Interviewer: The target is a DUF1033 domain-containing protein from Nosocomiicoccus ampullae, with this sequence: MYEIVIITADYEGWWLFDEWREDVTLSHTFDNYETMKLKYDQIYKSLEDKYPSIKRGKYNIPAFFSCCEIEYCDDCDDDMQIYHSLVVLKDKKVIEIN

The starting binder is an antibody Fv: VH: EVQLVESGGGLVQPGKSLKLSCEASGFTFSSYNMHWVRQAPGRGLESVAYISSDGSSAKYADAVKGRFTVSRDNAKNLLFLQMNILKSEDTAMYYCARTNSFLDYWGQGTMVTVSS VL: DIQMTQSPSSLPASLGDRVTINCQASQDIKGQINWYQQKPGKAPKLLIYYGFLLSDGVPSRFSGSGSGRDSSFTISSLESEDIGSYYCQQDRKNPPTFGPGTKLEIK

In silico complex, binder last:
């Protein structure tokens, strides 16, 4: 059971903070790897076309961002960069995609 | 091929009950959250009920809370909507839909008419 | 529940026109909207998900965008097969809620 998620947050999704599931903004489930991988590549391309910047971290997770997408953080009294991280799970566990 | 087929609609009097069914095929039913959406004649779409893939969590629109119950039988690939204390404003086409953040496959609907 | 508004409610347009439909949520949904097309007598069909991603088999003349509470849906060049009603739908918070719809007609 495979799942593609997008984590939209003021942190890069590869940190996988304890409550990261609360920041999931897209969840798409697949019965097999091949169907998941085709959709992953399509979503990846669409995110790459939409966002000018990308970073990578743990599990080869890409975090897409634009310097114009920032959100005021009341606790910080400051603006924070928003990231859209594309993450894959197998049986509820984060896995690396190459 | 993904298919969703609703049944159990019909004409009922106000205050009566009706149970809708949705039979799923062509996908692993137990892996997907399911949704009931309705559309009154000539009106827009309205979310009715949601049930998680394992059936452990259900949510309802305010207009139907306390009157409608969503359930599923994953062994039989069936989704249900028990509708109690029906009102004339419940008259609508009722669709079941597969959800995965979005409603990617819809049935053709079953019509419920509540009229005295 | 999050309330959705949609404008215009009715949209007459000519073949080849660029058509834009707007949608607004009562709360911040970070532009995360789905768009459905419904032809008369048919079930709705998903066109756009996650604000801008095309559903499989949907022509590239369809597009979506949005941020915060606001979203838009565009047909770059209207074709006769595009007649029908269009609904936005937020899925940021349960239950998912729909806009009231836009009826698209050829002049």
């Amino acid at each position: 059971m495979y799942e593609i998620v997008i984590i939209t947050a003021d942190y890069e999704g590869w940190w996988l903070f304890d409550e990261w599931r609360e920041d999931v903004t897209l969840s798409h489930t697949f019965d097999n790897y091949e169907t998941m991988k085709l959709k992953y590549d399509q979503i990846y391309k669409s995110l790459e076309d939409k966002y000018p910047s990308i970073k990578r971290g743990k599990y080869n997770i890409p975090a897409f961002f634009s310097c114009c997408e920032i959100e005021y953080c009341d606790d910080c009294d400051d603006d924070m960069q928003i990231y859209h991280s594309l993450v894959v799970l197998k049986d509820k566990k984060v896995i690396e995609i190459n | 091929e993904v298919q969703l087929v609703e049944s159990g609609g019909g004409l009922v009097q106000p205050g009566k009950s009706l149970k809708l069914s949705c039979e799923a095929s062509g996908f692993t039913f137990s892996s997907y959250n399911m949704h009931w959406v309705r559309q009154a004649p000539g009106r827009g779409l309205e979310s009715v009920a949601y049930i998680s893939s394992d059936g452990s969590s259900a949510k309802y629109a305010d207009a139907v809370k306390g009157r409608f119950t969503v359930s599923r039988d994953n062994a039989k690939n069936l989704l249900f909507l028990q509708m109690n204390i029906l009102k004339s404003e419940d008259t609508a086409m009722y669709y079941c839909a597969r959800t995965n953040s979005f409603l990617d496959y819809w049935g053709q609907g079953t019509m419920v008419t509540v009229s005295s | 529940d999050i309330q959705m508004t949609q404008s215009p409610s009715s949209l007459p347009a000519s073949l080849g026109d660029r058509v834009t439909i707007n949608c607004q949520a009562s709360q911040d949904i970070k532009g995360q909207i789905n768009w459905y097309q419904q032809k008369p007598g048919k079930a709705p069909k998903l066109l756009i998900y996650y604000g801008f991603l095309l559903s499989d088999g949907v022509p590239s003349r369809f597009s979506g965008s949005g941020s915060g509470r606001d979203s838009s849906f565009t047909i770059s060049s209207l074709e006769s097969e595009d007649i029908g009603s269009y609904y936005c739908q937020q899925d940021r918070k349960n239950p998912p809620t729909f806009g009231p719809g836009t009826k698209l007609e050829i002049k």

How does it sit on the target?

Designer: Mostly along a strand running from target T25 to T29. That structure, like every structure and binding outcome here, is computed rather than measured. I call binder residues heavy or light, numbered sequentially along each chain.

In CDR-H3, heavy N100 hydrogen-bonds to target T29, heavy S101 bonds to the backbone of target S27, and heavy F102 rests on target L26 and H28. CDR-H1 reaches target M1, T29 and D31. Light Y50 lies against target I6, T25 and L26, while light F52, L53 and D56 meet a neighbouring helix.

Interviewer: Is light Q32Y likely to hurt the interaction?

Designer: Yes, it is predicted to hurt badly. The glutamine, in CDR-L1, rests against target T25. With tyrosine there is no reliable bound arrangement, perhaps because the rigid ring needs more room than the site offers.

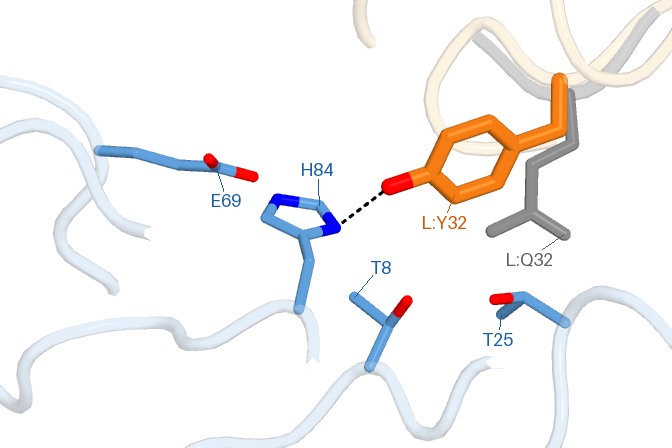
Light Q32Y near target T8, T25, E69 and H84, with the old side chain gray, the new one orange and target residues blue. Only one of the repeated predictions is pictured each time, with dashes for its possible hydrogen bonds; the text goes by what most predictions agree on, which may be fewer bonds.

Interviewer: Is light Q32P with light L53D harmful or helpful?

Designer: Very harmful, by the prediction. The original residues touch target T25 and I43 respectively, and the variant cannot be placed with confidence. Proline may distort CDR-L1, and aspartate brings a charge to a hydrophobic contact in CDR-L2. Either could be responsible.

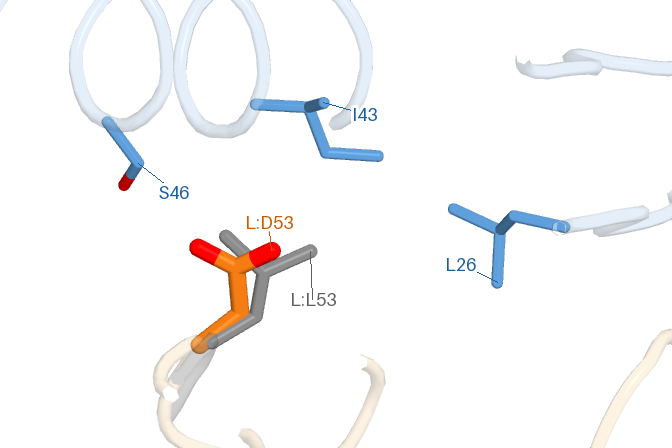
Light L53D, laid onto the earlier design's pose, beside target L26, I43 and S46.

Interviewer: Is binding better after heavy N100S with light Q32M, or not?

Designer: Not better; it is predicted to be worse. Light M32 keeps the contact with target T25, but heavy S100 loses the hydrogen bond to target T29 and only grazes S27 and H28. Serine may be too short, though this round alone cannot separate the substitutions.

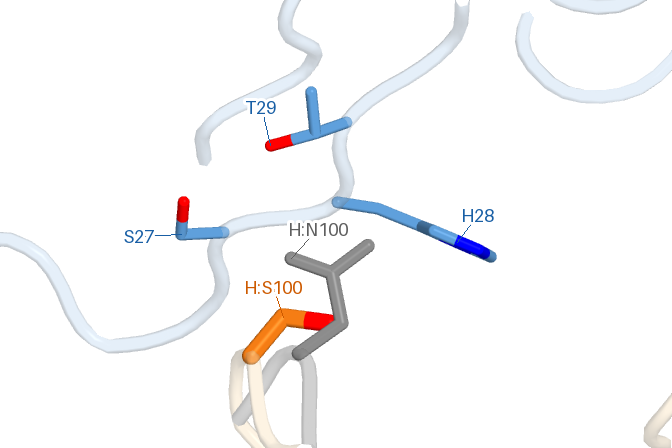
Heavy N100S beside target S27, H28 and T29.

Interviewer: Give me a call on heavy S101H: keep, cut, or indifferent?

Designer: Cut; modelled binding worsens. Serine's small hydroxyl bonds to the backbone of target S27, whereas histidine leaves the pose uncertain. A ring probably fits poorly so close to the strand.

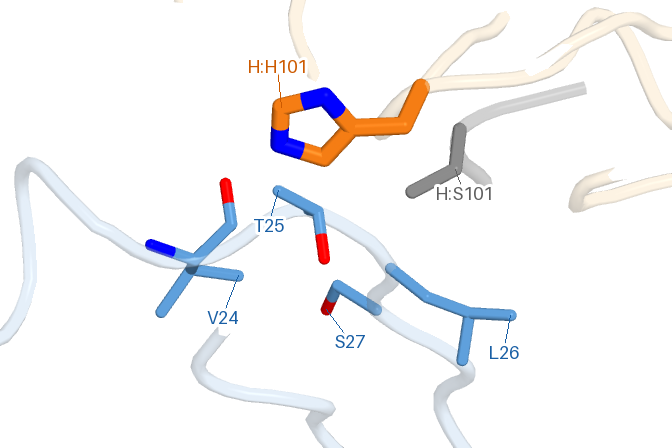
Heavy S101H alongside target V24, T25, L26 and S27.

Interviewer: Would heavy Y32F hurt the interaction?

Designer: No, it is expected to stay about the same. This CDR-H1 tyrosine hydrogen-bonds to the backbone of target T29. Phenylalanine lacks the hydroxyl but packs against that residue, which may compensate. The starting design remains the best design so far.

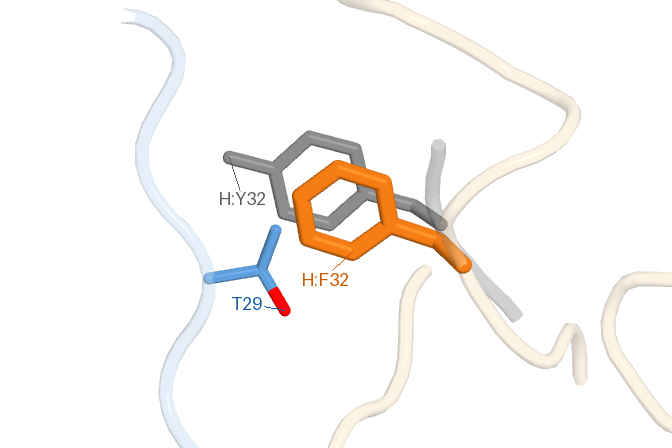
Heavy Y32F next to target T29.

Interviewer: Heavy N100D with light Q32M: harmful or helpful?

Designer: Helpful, with a large predicted gain. Light M32 again touches target T25. Where asparagine bonds only to target T29, heavy D100 nestles against S27, H28 and T29, hydrogen-bonding to H28 and to both the side chain and backbone of T29. Heavy S101 also gains packing on target L26 and a backbone-to-backbone bond with S27.

The earlier pairing with light Q32M differs only in having serine at heavy 100, so aspartate matters, probably because its carboxylate accepts hydrogen bonds from several neighbouring donors. Methionine's own contribution is unknown. Both substitutions carry forward.

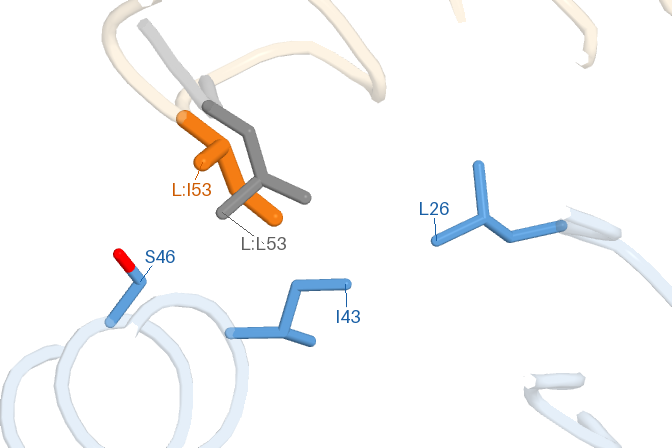
Light L53I beside target L26, I43 and S46.

Interviewer: One round comes between heavy Y32F and that pair: light L53I, made on the starting design. Is binding better after it, or not?

Designer: It is computed to be worse than the starting design, and the substitution is dropped. Leucine lies against target I43, while isoleucine meets S46 instead. Branching nearer the backbone seems to trade a hydrophobic partner on the helix for a small polar one. The design with heavy D100 and light M32 is the one that goes on.

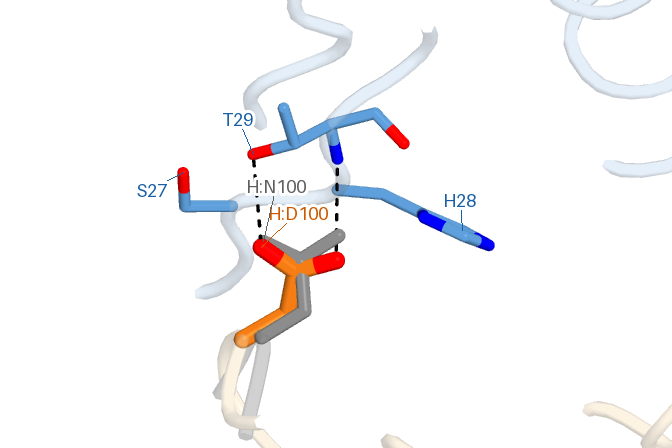
Heavy N100D beside target S27, H28 and T29.

Interviewer: On that design, is heavy S31N a keep, a cut, or indifferent?

Designer: Keep; predicted binding improves. This CDR-H1 position still touches target M1 and now also hydrogen-bonds to target D31. The amide reaches farther than serine's hydroxyl, which plausibly lets it donate to the carboxylate. This becomes the best design so far.

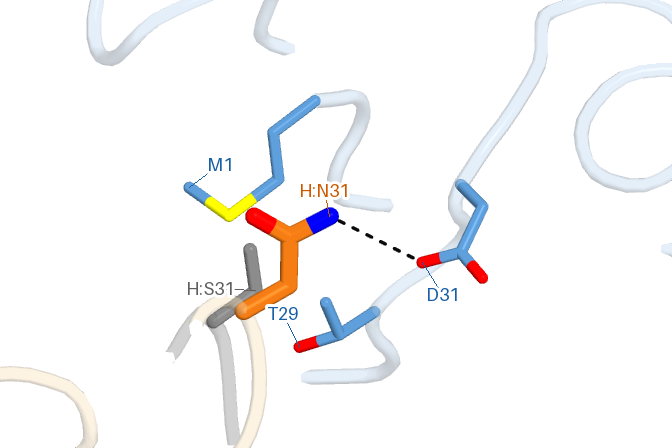
Heavy S31N with target M1, T29 and D31.

Interviewer: Are heavy F27M and heavy F102Y together likely to hurt?

Designer: Yes, the predicted loss is large. Heavy 27 only brushes target D31 with either side chain. Heavy Y102 still covers target L26 and H28 and adds a hydrogen bond to H28, but heavy D100 loses its own bond to that histidine. Heavy Y32 gains contact with target D31.

The new hydroxyl may compete with the aspartate, or removing heavy F27 may loosen CDR-H1 from within. The pair leaves that open.

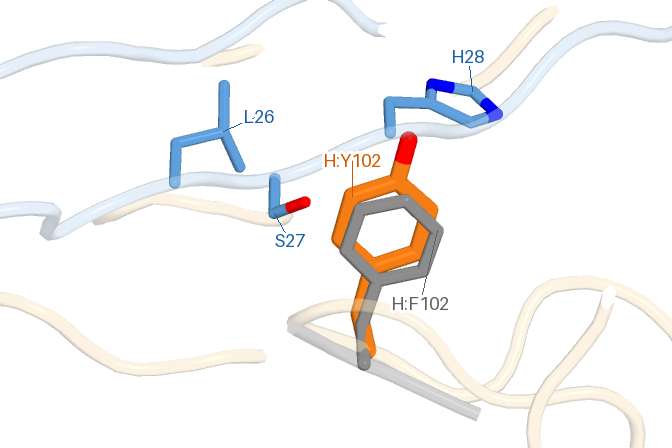
Heavy F102Y near target L26, S27 and H28.

Interviewer: Is heavy S57D harmful or helpful?

Designer: Helpful, according to the prediction, and it joins the best design so far. Neither residue at this CDR-H2 position makes lasting contact with the target, so the contacts don't explain the gain.

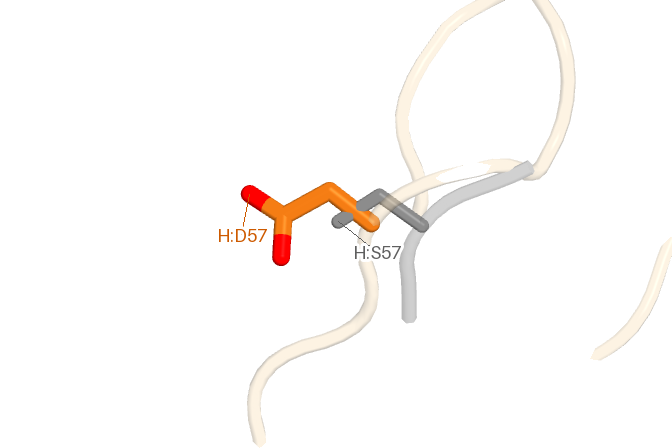
Heavy S57D, with no target residue close enough to be drawn.

Interviewer: Does binding improve with heavy N31S and heavy F102A?

Designer: No, it is modelled as far worse. Serine gives up the bond to target D31 and only skims M1 and T29, while alanine loses the ring's hold on target L26 and H28. Heavy D100 also loses packing on target S27 and a bond to T29, and heavy T28 loses its backbone bond to target D31.

New hydrogen bonds from light Y49 and R92 don't make up the difference. Undoing the earlier gain at heavy 31 probably costs something, and the missing ring may add to it.

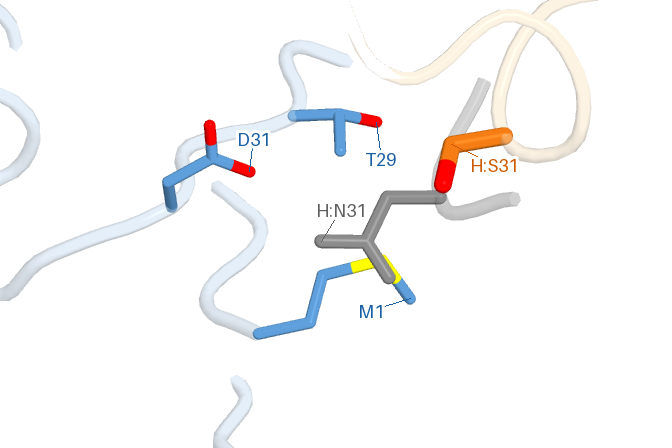
Heavy N31S with target M1, T29 and D31.

Interviewer: Keep, cut, or indifferent for light F52S?

Designer: Cut; computed binding falls sharply. This CDR-L2 phenylalanine lies across target S46 and K50 on the helix, and with serine no dependable pose emerges. A broad ring can pack along lysine's hydrocarbon stem, a role serine is presumably too small to fill.

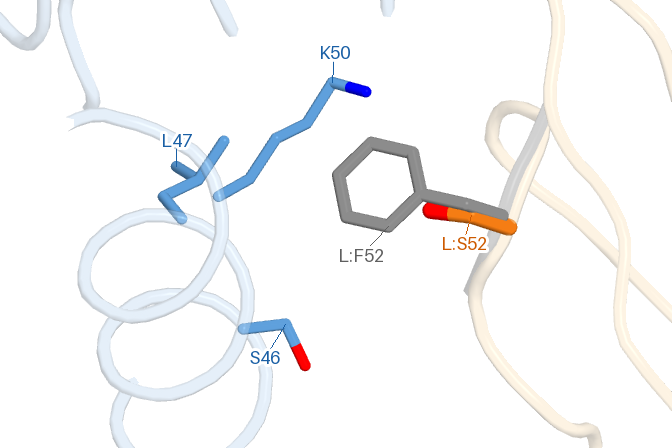
Light F52S, laid onto the earlier design's pose, near target S46, L47 and K50.

Interviewer: Is heavy T28V likely to weaken the interaction?

Designer: No, the prediction is about level, so threonine stays. It bonds to target D31 through both its backbone and its hydroxyl. Valine keeps the backbone bond and packs there instead, while heavy Y32 picks up a bond to the same aspartate. That may be why the hydroxyl is dispensable.

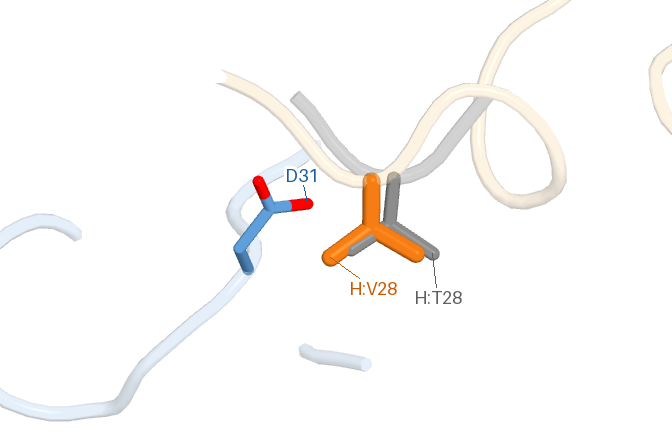
Heavy T28V next to target D31.

Interviewer: Is heavy D100T harmful or helpful?

Designer: Harmful, as modelled. Aspartate's network across target S27, H28 and T29 gives way to a bond with the backbone of S27. Neutral, branched threonine apparently cannot stand in for the carboxylate.

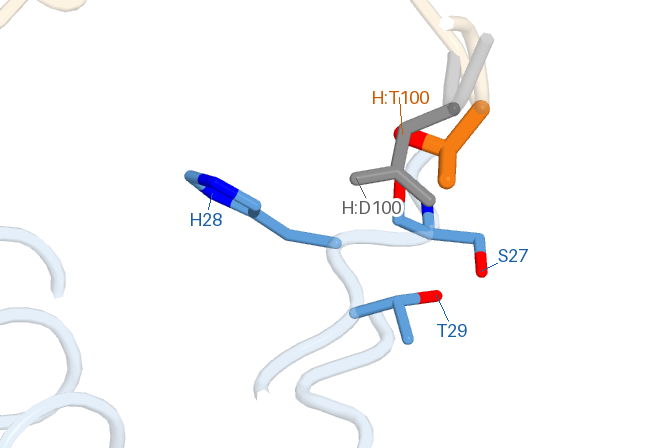
Heavy D100T beside target S27, H28 and T29.

Interviewer: Is binding better after heavy S101G with heavy F102A, or not?

Designer: It is predicted to be worse. Glycine keeps the backbone pairing with target S27 but loses serine's side-chain bond and its packing on L26. Alanine again falls out of steady contact, and heavy D100 and T28 lose the same interactions as in the other alanine variant, despite new light-chain contacts with target T8, T25 and H28. The repetition suggests that heavy F102 helps seat the heavy chain, although it is never changed alone.

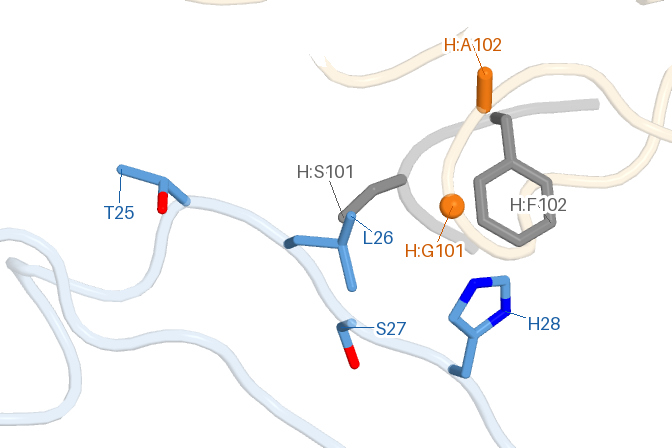
Heavy S101G and F102A along target T25, L26, S27 and H28.

Interviewer: Which design comes out best overall?

Designer: The one with heavy S31N, S57D and N100D plus light Q32M. Its predicted binding is far better than the start's, and its modelled interface is confident. Its sequence is: VH: EVQLVESGGGLVQPGKSLKLSCEASGFTFSNYNMHWVRQAPGRGLESVAYISSDGSDAKYADAVKGRFTVSRDNAKNLLFLQMNILKSEDTAMYYCARTDSFLDYWGQGTMVTVSS VL: DIQMTQSPSSLPASLGDRVTINCQASQDIKGMINWYQQKPGKAPKLLIYYGFLLSDGVPSRFSGSGSGRDSSFTISSLESEDIGSYYCQQDRKNPPTFGPGTKLEIK

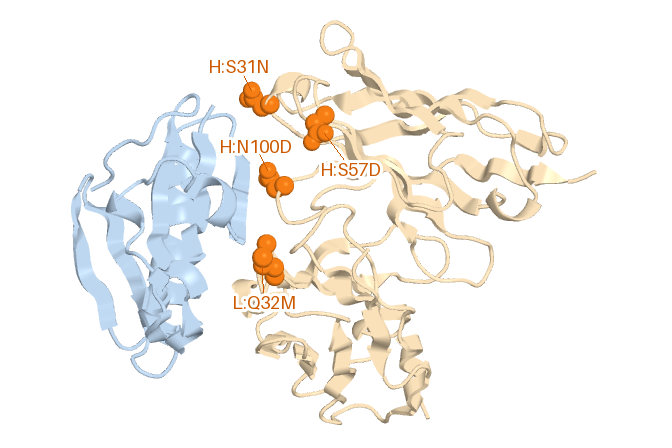
The whole final complex, with the target pale blue, the binder pale orange and side chains that differ from the start as orange spheres.

Interviewer: So what does this target want from a binder?

Designer: The predictions favor a CDR-H3 fitted closely to the target's strand: aspartate at heavy 100 for target H28 and T29, a small serine at heavy 101 for the backbone of target S27, and probably phenylalanine at heavy 102 over target L26 and H28. They also favor asparagine at heavy 31 for target D31 and, for unclear reasons, aspartate at heavy 57. The hydroxyls of heavy T28 and Y32 each appear optional.

Against the helix, they favor an aromatic ring at light 52 and leucine over isoleucine at light 53. Light Y49 and Y50 on the strand, and light D56's salt bridge to target K39, persist but are untested. Light 32 accommodates flexible glutamine or methionine.

They argue against rings at light 32 or heavy 101, short neutral side chains at heavy 100, and shrinking light F52. On the weaker evidence of paired substitutions, they also discourage proline at light 32, aspartate at light 53, and replacing heavy F27 or F102.